# Side-chain swaps in a minibinder against peptidoglycan-associated lipoprotein

The target was peptidoglycan-associated lipoprotein from unclassified Acidobacteriota.

Target sequence: MTAARRGFLMMALVSSMAVLACAKKAAPVARPMPPPAPTTTPTTAPRPPAPPEPVAAPTVVPPEPVREDAITSASLDDLNRNSPLKPVFFALDSDVLSAEAQKALDDAAALLKRYPSWAVTLEGHCDERGTAEYNLALGERRAVAARAYLVSVGIPADRLRTVSYGKEFPFDPGHDDAAWAKNRRAHFVVTAK

Starting binder sequence: DIRSLEREARERILKRIWRIILRRARRIMRRFERRGNPEAAKKKREKLRRFLRRVHRIMMKLV

Predicted complex (target, then binder):
């Protein structure tokens, strides 16, 4: 189904809901600003301070431009190369969010609230043990669990997508416990700033 | 709802296609890793990562 057809269907649905909602009196009276009285606002001149107070310390003159965060100015490639969104790690065969995983997700949520234009994809990964089909499903459950947590703490769902790589594209190609621990993850990719 | 059933069917098809794509990418990476040039394997892995991310974004527009 093309994007144009989806857009048309969404606009048709919105139009139908608006018609149903208009069954009530809906008079958005353009609330005119009350016309200013034809009189000028009476402005009592403030009494001039007729002794000037002693010289106050001079105020710092116009603020320096606010320094941009390195995060705000980085390209998507640079941002994802040294991402402030840390991966979420999992135990073997598990999609349960540990306390450490929840802390990483809380930190990610804070960043996503600070930068509301960001969209992210959560990439689910597994270590090499088990079948490809099993791990594709487990990777999806990991990405979905992380997404669901972020939604529960206030991140809009439409900013978050999921994908599973299963065991097919490991972060560490090693075959030991250390490599496997690195591969059991949900990884953030910022896809729009 | 008929739209929900159609979306579910498209998602199942796209998941099967994604699995095929991932298996091919893994085969490609294994060939590069067996050649024993770690710098070439690293560069190919990064190219494939970008390719897979682009393909997945395109597939999600079809849902």
């Amino acid at each position: 189904m093309t994007a144009a057809r989806r857009g048309f269907l969404m606009m048709a649905l919105v139009s139908s809901m608006a018609v149903l909602a208009c069954a009530k009196k809906a008079a958005p009276v353009a609330r005119p600003m009350p016309p200013p009285a034809p009189t000028t606002t009476p402005t009592t001149a403030p009494r001039p301070p007729a002794p000037p107070e002693p010289v106050a310390a001079p105020t710092v003159v116009p603020p320096e431009p606010v320094r941009e965060d390195a995060i705000t100015s980085a390209s998507l490639d640079d941002l994802n190369r040294n991402s402030p969104l840390k991966p979420v790690f999992f135990a073997l065969d598990s999609d349960v969010l540990s306390a450490e995983a929840q802390k990483a997700l809380d930190d990610a949520a804070a960043l996503l609230k600070r930068y509301p234009s960001w969209a992210v994809t959560l990439e689910g990964h597994c270590d090499e043990r088990g079948t490809a089909e099993y791990n594709l499903a487990l990777g999806e459950r990991r990405a979905v669990a992380a997404r669901a947590y972020l939604v529960s703490v206030g991140i809009p769902a439409d900013r978050l997508r999921t994908v599973s790589y299963g065991k097919e594209f490991p972060f560490d190609p090693g075959h030991d416990d250390a490599a496997w621990a690195k591969n059991r993850r949900a990884h953030f990719v910022v896809t729009a700033k | 709802d008929i739209r929900s059933l159609e979306r579910e069917a498209r998602e199942r098809i796209l998941k099967r296609i994604w699995r095929i794509i991932l298996r091919r990418a893994r085969r490609i990476m294994r060939r590069f890793e067996r050649r024993g040039n770690p710098e070439a394997a690293k560069k190919k892995r990064e190219k494939l990562r970008r390719f897979l991310r682009r393909v997945h974004r395109i597939m999600m527009k079809l849902v």

All structures and outcomes were computed rather than measured, so every effect on binding is a prediction.

## Helix 1 against target Val163 to Glu168

Round 1 made the double swap W18V/E33I, and the predicted hold on the target became far looser than the starting design's. Binder Trp18 had rested against target Val163 and Tyr165 and hydrogen-bonded to the Ser164 backbone, while binder Glu33 only grazed target Pro173. The variant could not be placed reliably on the target. Losing the large ring seemed the likelier cause, but neither swap was tested alone.

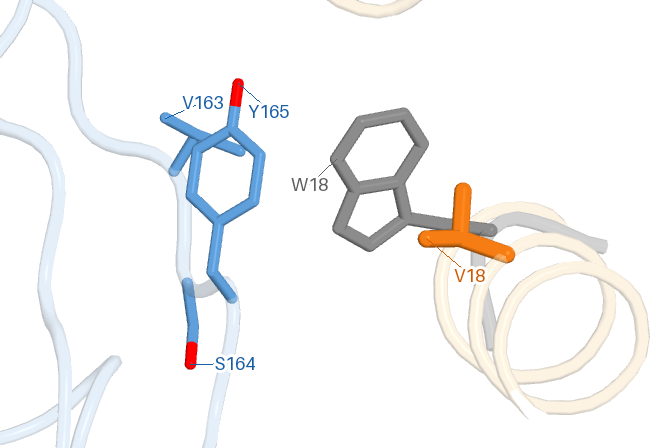
W18V beside target Val163, Ser164 and Tyr165, with the old side chain gray, the new one orange and target residues blue. These views use one predicted model apiece and draw its polar contacts as dashes; a bond that most other predictions lack is treated as absent in the text.

In round 2, the W18H variant was expected to bind far more weakly than the running best, still the starting design. Binder His18 kept target Tyr165 but lost Val163 and the bond to Ser164. The pose moved, bringing binder Met60 against target Arg161. The smaller, more polar ring probably covered the hydrophobic patch poorly.

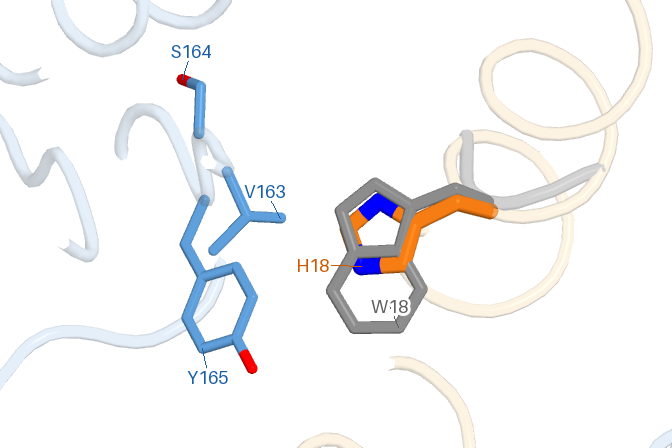
W18H with target Val163, Ser164 and Tyr165.

Round 3's swap, L22S, seemed to hurt modelled binding severely. Binder Leu22 had lain against target Tyr165 and Glu168, and with serine no dependable binding arrangement emerged. A short hydroxyl side chain presumably could not replace leucine's nonpolar bulk beside the tyrosine ring.

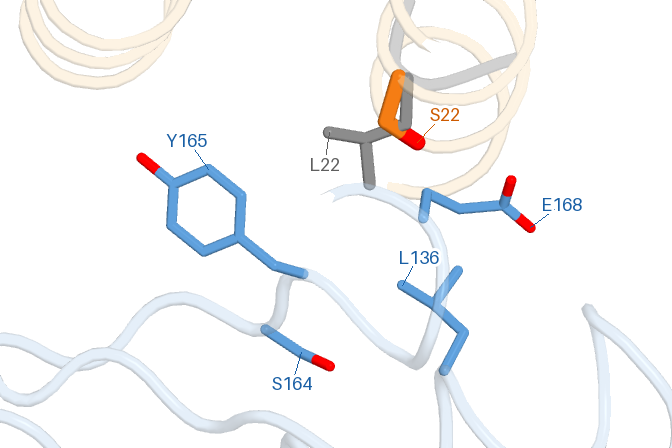
L22S with target Leu136, Ser164, Tyr165 and Glu168.

## Helix 2 beside target Phe169

In round 4 the binder was changed by R45W, and a large predicted impairment followed. Both the old arginine and the new tryptophan touched target Phe169, although the binder settled differently. The contacts did not explain the loss; perhaps a rigid indole fitted less easily than a flexible arginine.

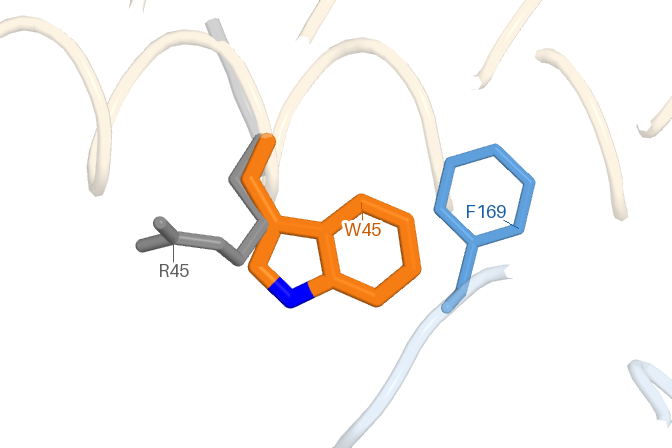
R45W beside target Phe169.

R45V, in round 5, left the computed hold far looser than that of the running best. Binder Val45 lost target Phe169 and found no lasting partner, though the backbone of binder Leu62 gained a hydrogen bond to target Arg6. Together with round 4, this suggested that arginine's flexible reach or charge mattered more here than hydrophobicity.

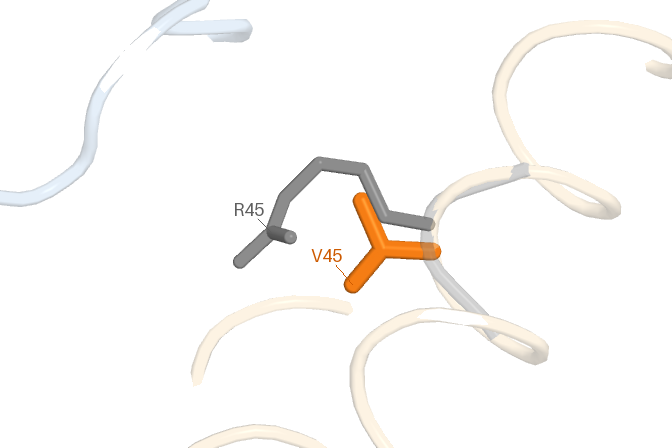
R45V, with no target residue near enough to be drawn.

## Along helix 1 and around target Glu168

For round 6's R23F variant, predicted affinity rose relative to the running best. Binder Arg23 had only brushed target Glu168, whereas Phe23 settled against both Glu168 and Ala132. Elsewhere, binder Met60 met target Arg161. The ring plausibly helped by covering alanine's methyl group and the nonpolar stem of glutamate. R23F was carried forward as the running best.

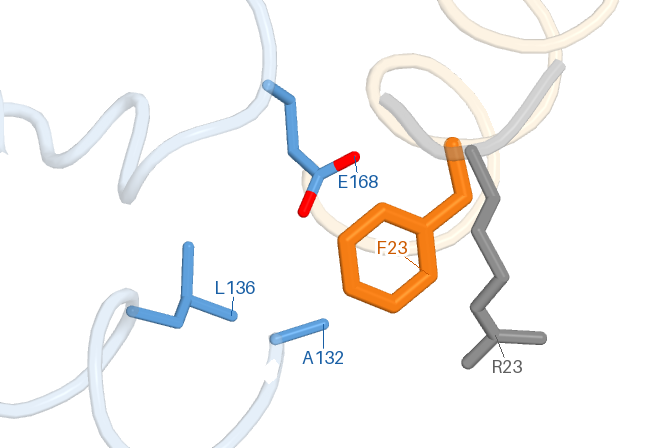
R23F with target Ala132, Leu136 and Glu168.

Round 7's change was A9E, and the modelled hold was neither clearly tighter nor looser. Binder position 9 had no persistent target contact as alanine or glutamate, which probably explained the indifference to added charge, even though the pose moved. The swap was not kept.

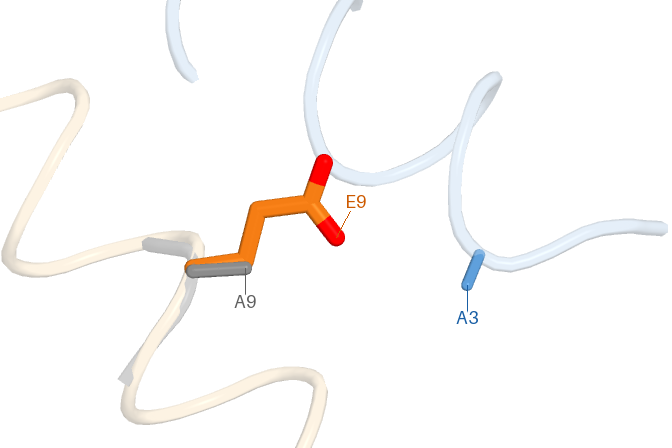
A9E with target Ala3.

The R26P variant of round 8 was predicted to bind far more weakly than the running best. Binder Pro26 still touched target Glu168, as arginine had, and in the altered pose binder Phe23 also reached target Glu133 and Leu136. Proline lacks the backbone amide hydrogen that a helix relies on, so distortion of helix 1 was a likelier explanation than lost contacts.

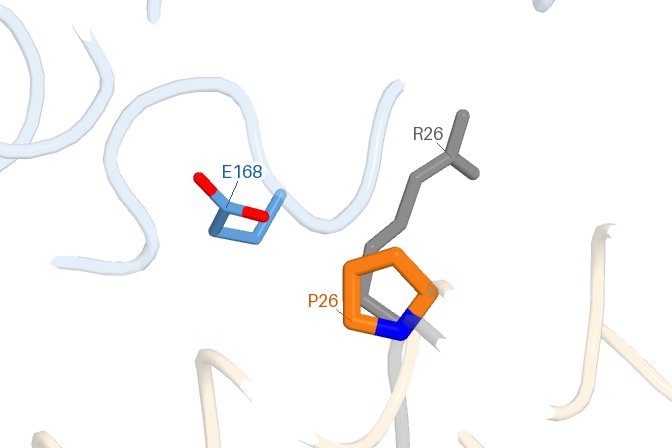
R26P beside target Glu168.

In round 9, L22I/A25V appeared to hurt predicted binding. The partners were unchanged: binder residue 22 met target Tyr165 and Glu168, and binder residue 25 met target Phe169. Both new side chains branch next to the backbone, which may have strained the helix or its fit, but their effects could not be separated.

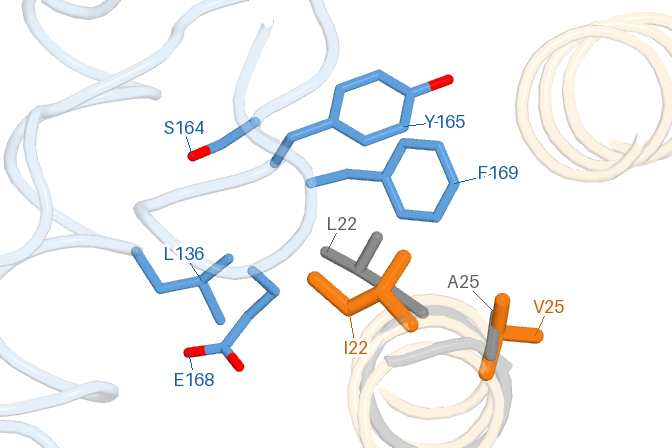
L22I/A25V with target Leu136, Ser164, Tyr165, Glu168 and Phe169.

## Both helices across the target's strands and adjoining loop

Round 10 altered helix 2 by H56F, with essentially no net effect on computed binding. Binder His56 had touched target Val163, and phenylalanine added Thr121. Binder Lys15 also gained a salt bridge to target Glu140 and hydrogen bonds to Thr162. These additions brought no evident benefit, possibly because polar groups give up water to pair with each other. The running best kept His56.

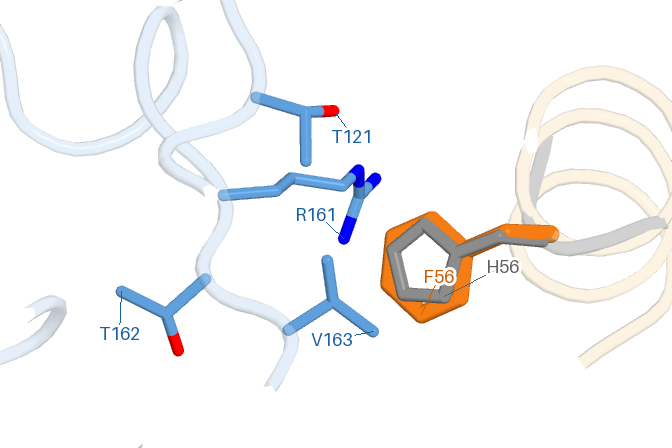
H56F with target Thr121, Arg161, Thr162 and Val163.

W18Y/M60D, in round 11, left the predicted hold much looser than the running best's. Binder Tyr18 preserved the hydrogen bond to the target's Ser164 backbone but lost the packing against Val163 and Tyr165. On helix 2, Asp60 replaced methionine's contact with target Arg161 by a salt bridge. As the binder repositioned, its Leu22 reached target Leu136 and its Arg49 reached target Tyr165. Polar bonds apparently could not make up for the lost ring packing, though either swap could have done the damage.

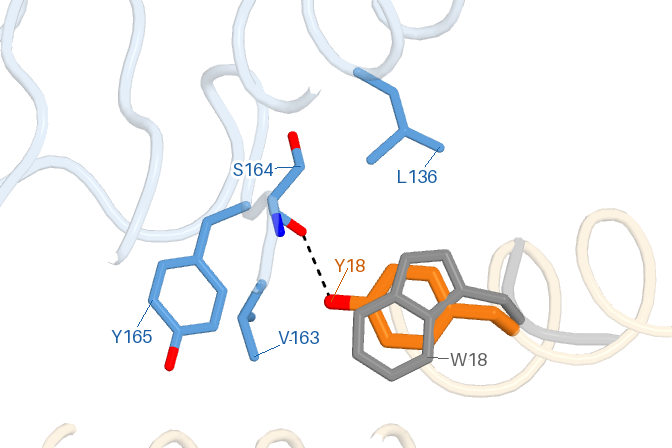
W18Y with target Leu136, Val163, Ser164 and Tyr165.

For the R26K/L48E variant in round 12, modelled affinity stayed about level. Binder Lys26 retained arginine's contact with target Glu168 and added a hydrogen bond to its backbone. On helix 2, Glu48 leaned on target Phe169 as leucine had. The pose changed, with binder Arg45 meeting target Pro170, and binder Arg49 meeting target Phe171 and bonding to the Phe169 backbone. Lysine conserved the charge and glutamate's stem may have stood in for leucine, although opposing effects could also have cancelled. Neither swap was kept.

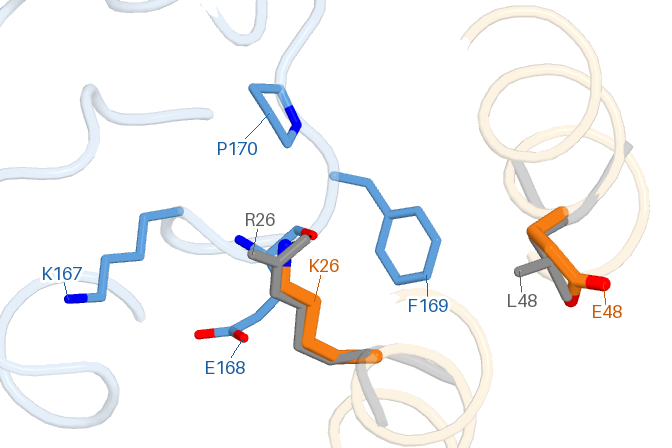
R26K/L48E with target Lys167, Glu168, Phe169 and Pro170.

Round 13's change was L22V, and the predicted hold was looser. In a displaced pose, binder Val22 still touched target Glu168 but no longer reached Tyr165. Set beside the serine and isoleucine variants, this suggested that nonpolar character preserved part of the fit, while leucine's length and shape served best.

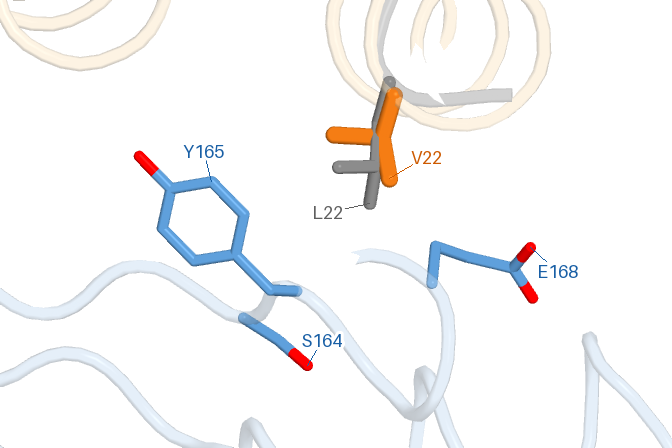
L22V with target Ser164, Tyr165 and Glu168.

Round 14's R19K/R53P variant was expected to bind much more weakly than the running best. Binder Lys19 stayed against target Leu136 and gained a salt bridge to Glu133. Binder Pro53 kept target Val189 but lost arginine's salt bridge to Glu123. The binder also moved, parting its Arg45 from target Phe169 and its Met60 from target Arg161. A proline within helix 2 was the more plausible cause, though it was not tested alone.

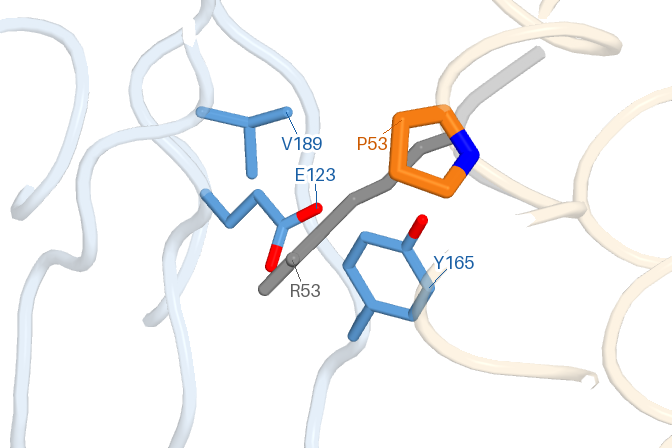
R53P with target Glu123, Tyr165 and Val189.

In round 15, W18F/H56F seemed to help predicted binding. Binder Phe18 kept tryptophan's packing against target Val163 and Tyr165 without the Ser164 hydrogen bond, and binder Phe56 again added target Thr121 to Val163. Binder Glu11 formed a salt bridge with target Arg161, while binder Lys15 paired with target Glu140 and bonded to the Thr162 backbone. Since H56F alone had made little difference, the gain pointed to Phe18, by itself or in concert with Phe56. A wholly nonpolar ring may have suited this patch better than the other rings tried. Both swaps were carried forward.

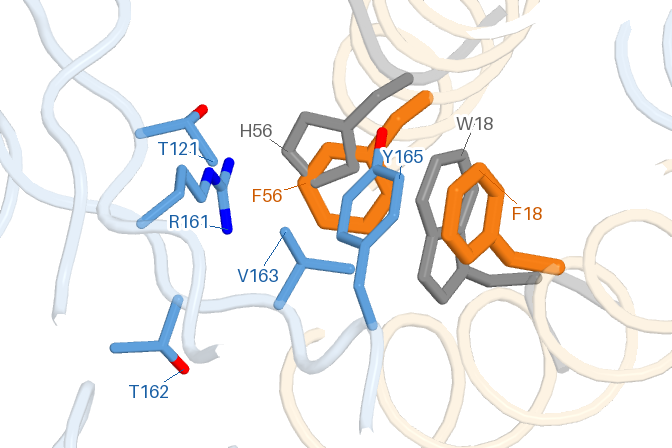
W18F/H56F with target Thr121, Arg161, Thr162, Val163 and Tyr165.

## The whole interface

The best design overall carried W18F/R23F/H56F. Its interface was modelled with confidence, and its predicted binding was far better than the starting design's.

Final binder sequence: DIRSLEREARERILKRIFRIILFRARRIMRRFERRGNPEAAKKKREKLRRFLRRVFRIMMKLV

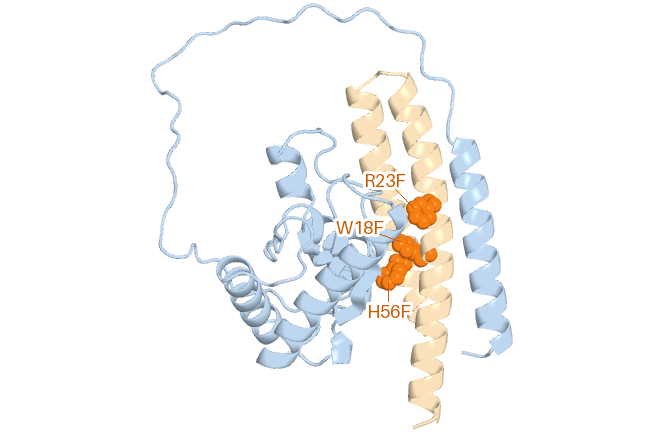
The final complex, with the target pale blue, the binder pale orange and the side chains changed by W18F/R23F/H56F as orange spheres.

On helix 1, the predictions favored a nonpolar cluster: Phe18 over target Val163 and Tyr165, Leu22 against target Tyr165, Glu168 and Phe169, and Phe23 against target Ala132, Leu136 and Glu168. Ring packing at binder position 18 appeared to matter more than its hydrogen bond. Binder position 26 accommodated a long, positive side chain beside target Glu168.

On helix 2, they favored keeping Arg45 beside target Phe169 and, less certainly, Arg53 paired with target Glu123. Binder Phe56 fitted over target Thr121 and Val163, but accompanied a gain only alongside Phe18.

The predictions argued against small or polar replacements at binder positions 18 and 22, branching next to the backbone at 22, tryptophan or valine at 45, and proline within either helix, although some of that evidence came from paired swaps. Added salt bridges and hydrogen bonds were, by themselves, a poor guide to stronger predicted binding.